# Side-chain replacements in a minibinder against a Mesorhizobium DNA ligase

The target was the ATP-dependent DNA ligase of an unclassified Mesorhizobium, or possibly one domain of it.

Target sequence: MDIIGVLREAGKPPMVLMADKGRYMGGAFVTFKADKRQALWDRVQGKVGAPPPKGMAKQKAEWLKPGLVGRVKFLKGEETLRHASLKDFREK

Starting binder sequence: SEEERERLRYRIIRRIRYILKKYKNLTRDEIEYLKYILEMLEKDDFDEDIAKNVIVFVKELKEKYGSKDFEELYNELKYYLRLLRQ

The predicted pose of the binder on its target:
């Protein structure tokens, strides 16, 4: 699943915004230990600067260039993520 | 001490569970972030960077709801951050 954006604000949980084959699927919490979390942010930093996806201009996020993918655990029966967690990430 | 940090970690976990049960006027976002905090504490992955971020959030909850439960959570988290820095 593609990581298309991140939410990183003080006082809010760190999240990644996920899409599958161009369809926005929702946000996933970043529950990693500190070193893996920093590794994710290092990869994200090199990809910041994409325009908002179609229909998402109102969503405030750091939007990412393509190439970062992640594995998430979804709540069953949802079209969007709820309480999902990012389990892993990699470059394509 | 590690024993002191561990006892405080479980105290914070119990308090967050209690808050989630007691407070029916929390917004969806507040509930989700409290559950995130709970997960990180239960895994013992609640590091200094997470603690700093969470303290900002809980201070806002204390100011918004003005209750002893949130004030105690705030104080416990500040103490936990101090123990992490040892």
């Amino acid at each position: 699943m593609d990581i298309i954006g991140v939410l990183r604000e003080a006082g809010k949980p760190p999240m990644v915004l996920m899409a599958d084959k161009g369809r926005y699927m929702g946000g996933a919490f970043v529950t990693f230990k500190a070193d893996k979390r920093q590794a994710l942010w290092d990869r994200v930093q090199g990809k910041v600067g994409a325009p908002p996806p179609k229909g998402m201009a109102k969503q405030k996020a750091e939007w990412l260039k393509p190439g970062l993918v992640g594995r998430v655990k979804f709540l069953k029966g949802e079209e969007t993520l709820r309480h999902a967690s990012l389990k892993d990430f990699r470059e394509k | 001490s590690e024993e002191e940090r561990e006892r405080l970690r479980y105290r914070i976990i119990r308090r967050i569970r209690y808050i989630l049960k007691k407070y029916k006027n929390l917004t969806r976002d507040e509930i989700e972030y409290l559950k995130y905090i709970l997960e990180m504490l239960e895994k013992d992955d609640f590091d200094e960077d997470i603690a700093k971020n969470v303290i900002v959030f809980v201070k806002e909850l204390k100011e918004k709801y003005g209750s002893k439960d949130f004030e105690e959570l705030y104080n416990e988290l500040k103490y936990y951050l101090r123990l992490l820095r040892q």

All structures and binding effects described here were inferred by computation, not observed in experiments.

## 1. Positions 40 and 53

The first mutant, with phenylalanine in place of Met40 and aspartate in place of Asn53, was predicted to bind more weakly than the start. In the binder's second helix, Met40 had rested against target Thr31. In its third, Asn53 had touched target Ala10 and hydrogen-bonded to the backbone of Gly11 and Lys12. The mutant could not be placed reliably, and neither replacement could be blamed alone. The start remained the working design.

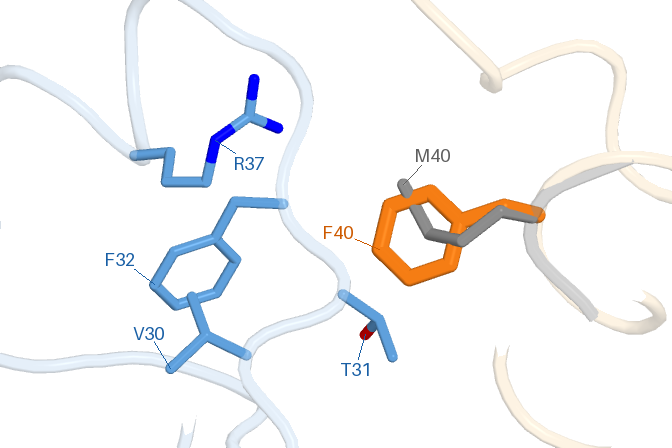
Phenylalanine (orange) in place of Met40 (gray), overlaid on the earlier pose near target Val30, Thr31, Phe32 and Arg37 (blue). The close-ups each come from a single predicted structure, whose polar contacts are dashed; a bond that most other predictions lack is treated as absent in the text.

## 2. Position 36

Valine in place of Tyr36, in the second helix, was expected to give a weaker binder and was set aside. The tyrosine had spanned target Pro13, Pro14, Phe29 and Thr31 and hydrogen-bonded to the backbone of Val30. No dependable pose emerged with valine, suggesting that the starting design relied on the ring's reach.

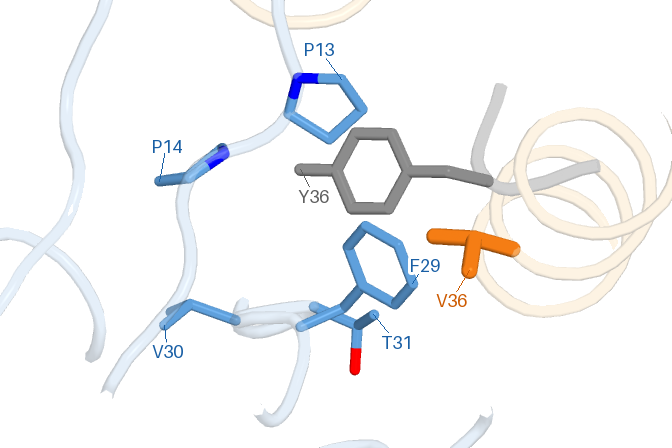
Valine in place of Tyr36, with target Pro13, Pro14, Phe29, Val30 and Thr31.

## 3. Position 40

With histidine in place of Met40, the design was predicted to bind more weakly, so methionine stayed. The mutant's position on the target was uncertain. A rigid, polar ring may have fitted against target Thr31 less well than a flexible, nonpolar chain.

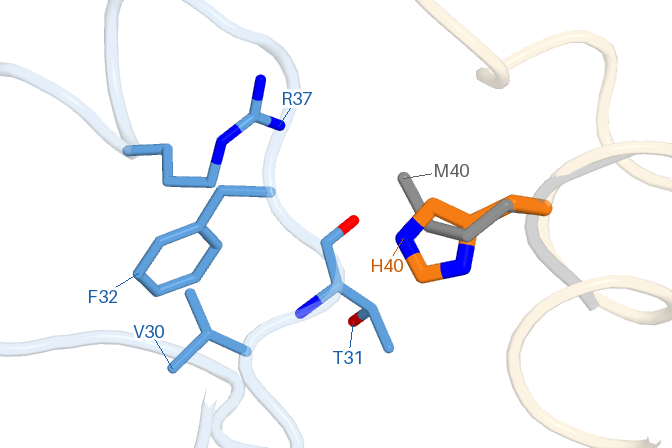
Histidine in place of Met40, overlaid on the earlier pose near target Thr31, Phe32 and Arg37.

## 4. Position 40

Lysine in place of Met40 was expected to make a much weaker binder and was dropped. No trustworthy complex was obtained. Lysine shares methionine's flexibility, but it would bring a positive charge to the contact with target Thr31, near Lys33 and Arg37, where repulsion was plausible.

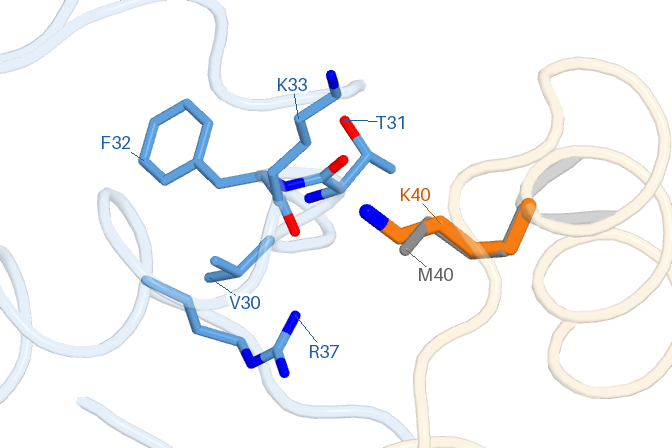
Lysine in place of Met40, overlaid on the earlier pose near target Thr31, Lys33 and Arg37.

## 5. Position 39

A mutant with phenylalanine in place of Glu39 was predicted to bind far more tightly and became the working design. From the second helix, glutamate had only grazed target Thr31, whereas the ring lay against both Thr31 and Leu75. Covering this nonpolar surface with a hydrophobic side chain probably explained the gain.

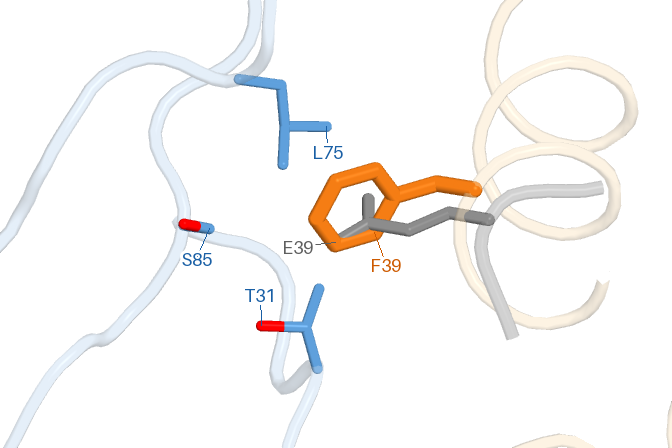
Phenylalanine in place of Glu39, with target Thr31, Leu75 and Ser85.

## 6. Position 36

With glutamine in place of Tyr36, the new working design was expected to become a much weaker binder, and the replacement was rejected. The mutant had no reliable pose. Glutamine can form hydrogen bonds, but its polar amide was probably a poor match for target Pro13, Pro14 and Phe29, which the tyrosine had covered.

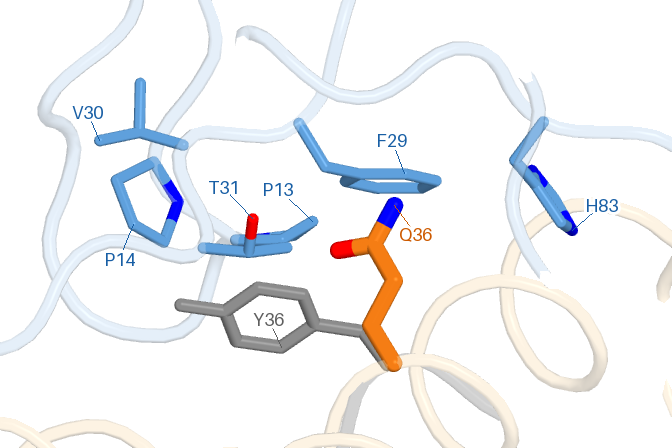
Glutamine in place of Tyr36, overlaid on the earlier pose near target Pro13, Pro14, Phe29 and Thr31.

## 7. Position 33

Aspartate in place of Tyr33, in the second helix, gave a mutant predicted to bind far more weakly, so tyrosine was retained. Its ring had lain along the target loop at Gly11, Lys12 and Pro13. The mutant's placement was unresolved, but a short, charged side chain seemed unlikely to supply the same broad contact.

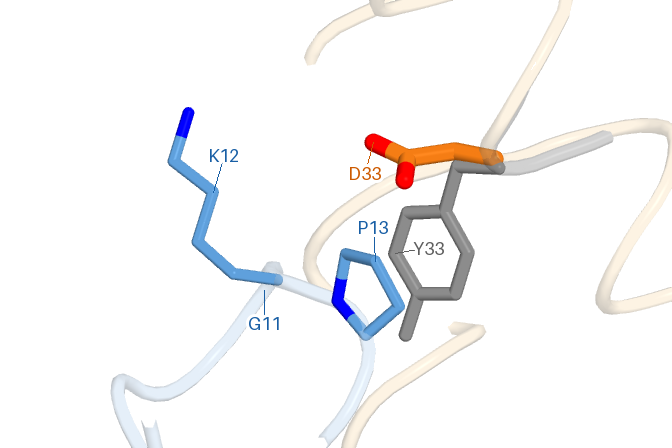
Aspartate in place of Tyr33, overlaid on the earlier pose near target Gly11, Lys12 and Pro13.

## 8. Position 36

Valine in place of Tyr36, now alongside binder Phe39, was expected to make a stronger binder and was carried forward. Of the tyrosine's target partners, valine kept only Phe29. Elsewhere, binder Arg28 gained a contact with target Arg82, binder Asp29 formed a salt bridge to that arginine, and binder Glu32 met target Phe29. Binder Tyr33, Lys43 and Asn53 lost contacts with target Gly11, Thr31 and Ala10, respectively.

Only Phe39 distinguished this mutant from the second. Its ring may have anchored the helix well enough for a smaller nonpolar residue at position 36 to allow a better fit. A replacement's effect can thus reverse when a neighbour changes.

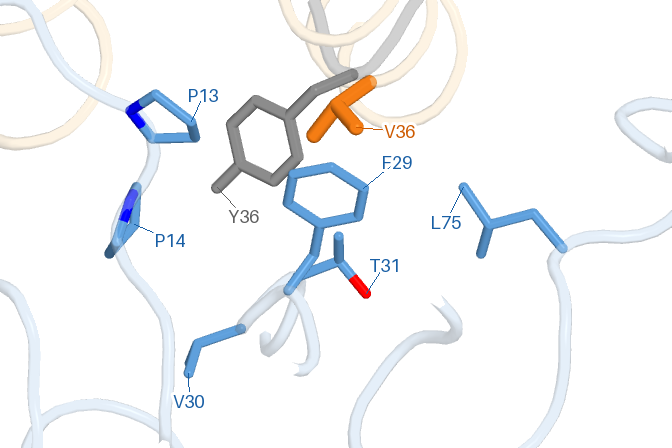
Valine in place of Tyr36, with target Pro13, Pro14, Phe29, Thr31 and Leu75.

## 9. Positions 32 and 49

Carrying leucine in place of Glu32 and methionine in place of Asp49, the next mutant was predicted to bind much more weakly and was discarded. In the second helix, Glu32 had touched target Phe29, Leu81 and Arg82, formed a salt bridge with Arg82, and hydrogen-bonded to His83 and the Arg82 backbone. Binder Asp49, in the third helix, had merely brushed target Arg37. Losing the glutamate seemed the likelier cause, though the paired replacements and an uncertain pose left this open.

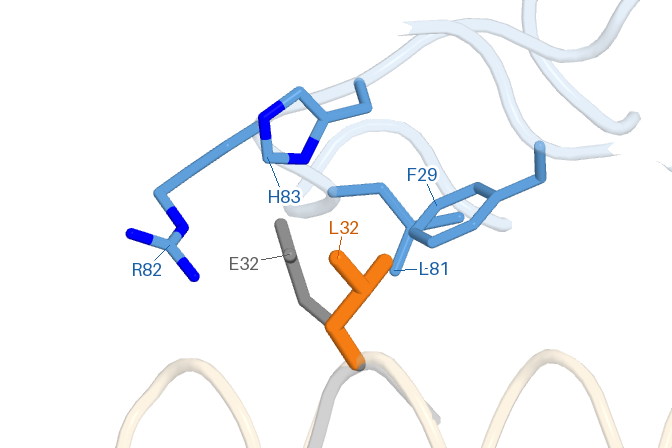
Leucine in place of Glu32, overlaid on the earlier pose near target Phe29, Leu81, Arg82 and His83.

## 10. Positions 20 and 45

Isoleucine in place of Leu20 and lysine in place of Asp45 were together expected to yield a stronger binder, and both entered the working design. Position 20, in the first helix, made no lasting target contact with either side chain. In a binder loop, Lys45 kept the aspartate's contact with target Lys33 and added a hydrogen bond to the Thr31 backbone. That bond may have helped, but neither replacement was tested alone.

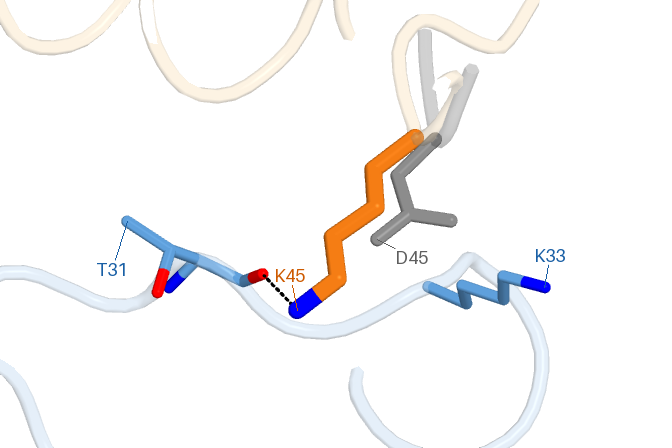
Lysine in place of Asp45, with target Thr31 and Lys33.

## 11. Position 53

With histidine in place of Asn53, the mutant was predicted to bind far more weakly and was not kept. Asparagine had hydrogen-bonded to the target backbone at Gly11 and Lys12. Histidine reached it at Glu9 and Lys12, while its own backbone bonded to Gly11.

Binder Tyr33, Val36 and Ile50 gained contacts with target Phe29, Pro13 and Pro14, respectively. However, binder Lys35 lost its hold on target Thr80 and Leu81, and binder Asp47 no longer rested against target Ala34. The bulkier ring may have shifted the binder into a less favorable fit.

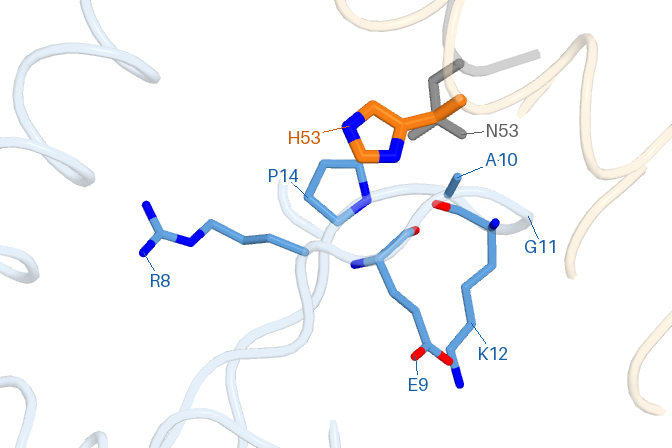
Histidine in place of Asn53, with target Glu9, Ala10, Gly11 and Lys12.

## 12. Positions 28 and 29

Valine in place of Arg28, combined with alanine in place of Asp29, was expected to produce a much weaker binder, and neither was adopted. Both original residues had engaged target Arg82 from the second helix, Arg28 through packing and Asp29 through a salt bridge. The mutant could not be positioned with confidence. Short, uncharged side chains probably forfeited these interactions, though each one's share was unknown.

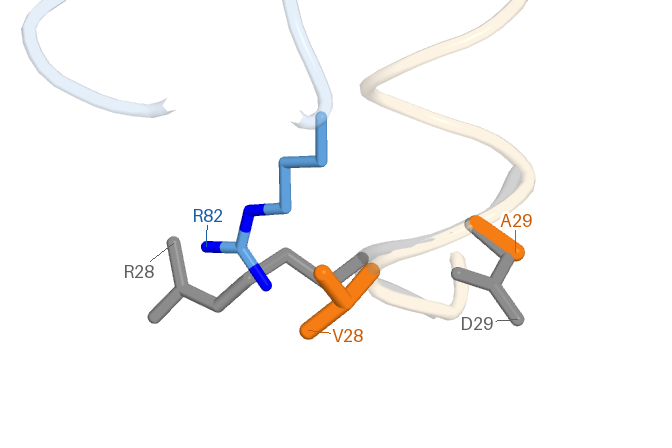
Valine in place of Arg28 and alanine in place of Asp29, with target Arg82.

## 13. Position 49

Given glutamate in place of Asp49, the mutant was predicted to bind about as tightly as the working design, which kept aspartate. The longer side chain turned a glancing contact with target Arg37 into close packing and a salt bridge, and hydrogen-bonded to target Trp41. These added contacts did not explain the unchanged outcome, although exposed polar interactions often barely repay the cost of displacing water.

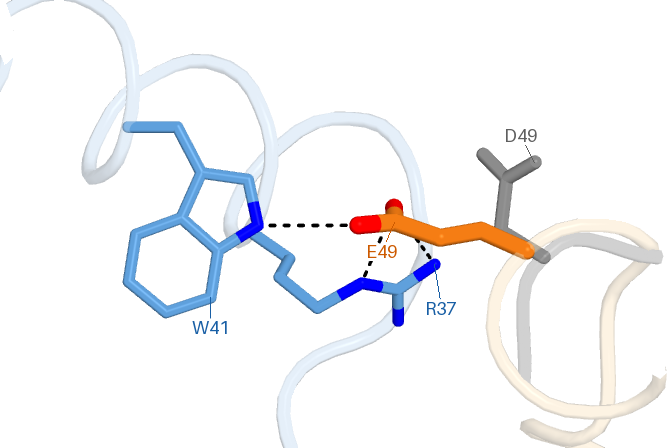
Glutamate in place of Asp49, with target Arg37 and Trp41.

## 14. Position 32

Methionine in place of Glu32 was expected to give a far weaker binder, so glutamate stayed. Methionine touched target Phe29 and His83 but lacked the salt bridge to Arg82 and the hydrogen bonds to Arg82 and His83. Binder Arg28 and Asp29 also lost their links to target Arg82, as did binder Lys35 its hydrogen bond to target Thr80. The carboxylate appeared to organize this whole region, consistent with the ninth mutant.

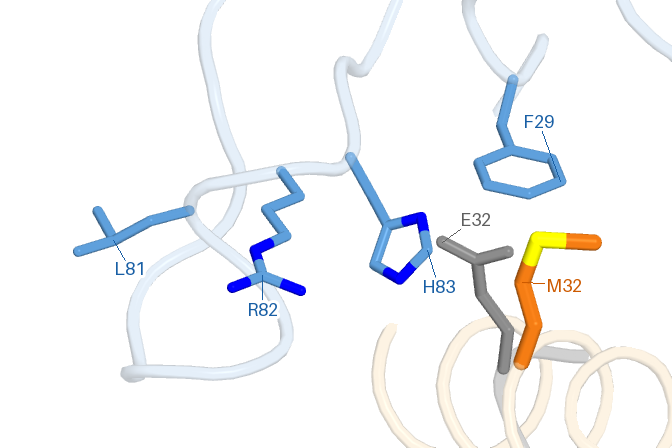
Methionine in place of Glu32, with target Phe29, Leu81, Arg82 and His83.

## 15. Position 39

The mutant with arginine in place of Phe39 was predicted to bind much more weakly and was rejected. The ring had covered target Thr31 and Leu75, and no convincing pose was found with arginine. Both glutamate and arginine had now fared far worse than phenylalanine, suggesting that this patch preferred a hydrophobic partner to either charge.

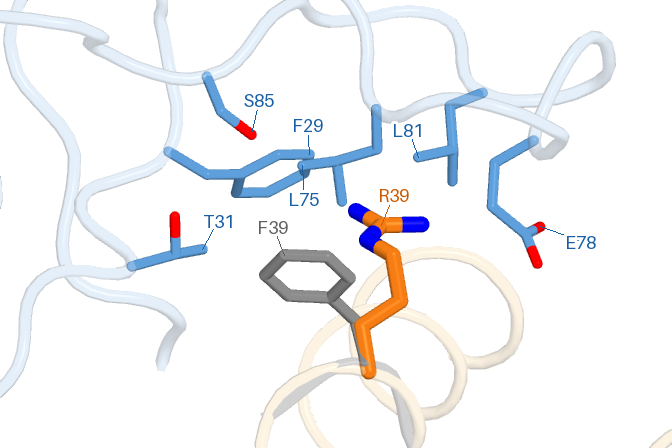
Arginine in place of Phe39, overlaid on the earlier pose near target Thr31, Leu75 and Glu78.

## 16. Position 33

Aspartate in place of Tyr33, tried in the current working design, was expected to make a much weaker binder and was left out. Tyrosine had still leaned on target Lys12 and Pro13, and the mutant's placement was again uncertain. The replacements adopted in the meantime had apparently not made this contact dispensable.

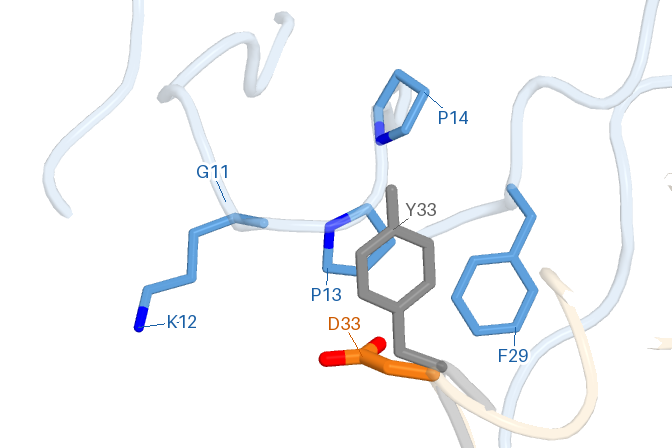
Aspartate in place of Tyr33, overlaid on the earlier pose near target Gly11, Lys12, Pro13 and Phe29.

## The final design and what the target wants

The best design carried isoleucine in place of Leu20, valine in place of Tyr36, phenylalanine in place of Glu39 and lysine in place of Asp45. It was predicted to bind far more tightly than the start, with a confidently modelled interface.

Final binder sequence: SEEERERLRYRIIRRIRYIIKKYKNLTRDEIEYLKVILFMLEKDKFDEDIAKNVIVFVKELKEKYGSKDFEELYNELKYYLRLLRQ

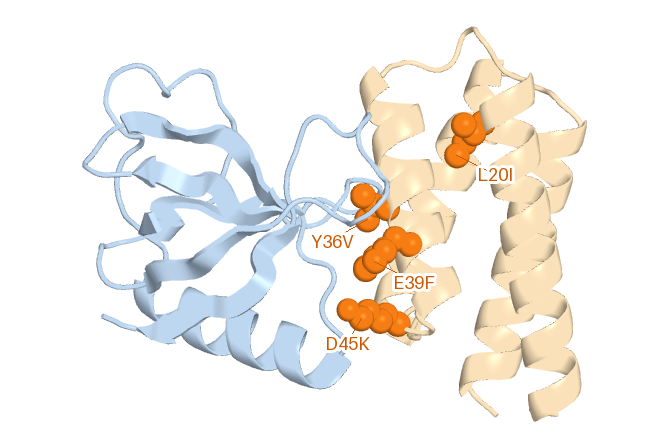
The final complex, with the target in pale blue, the binder in pale orange and side chains that differ from the start as orange spheres.

The predictions favored an interface carried mainly by the binder's second helix. Its nonpolar face set Phe39 against target Thr31 and Leu75, a flexible Met40 against target Thr31, and an aromatic Tyr33 along target Lys12 and Pro13. A small hydrophobic valine at binder position 36 was preferred only once Phe39 was present.

Around that face, the predictions favored an acidic binder Glu32 facing target Arg82 and His83, supported by the binder's Arg28 and Asp29 pair. They also favored a compact binder Asn53 against the target backbone, and binder Lys45 together with Ile20. They argued against charge at binder position 39, aspartate at 33, glutamine at 36, lysine or histidine at 40, histidine at 53 and nonpolar side chains at 32. An extra salt bridge from position 49 brought no predicted gain.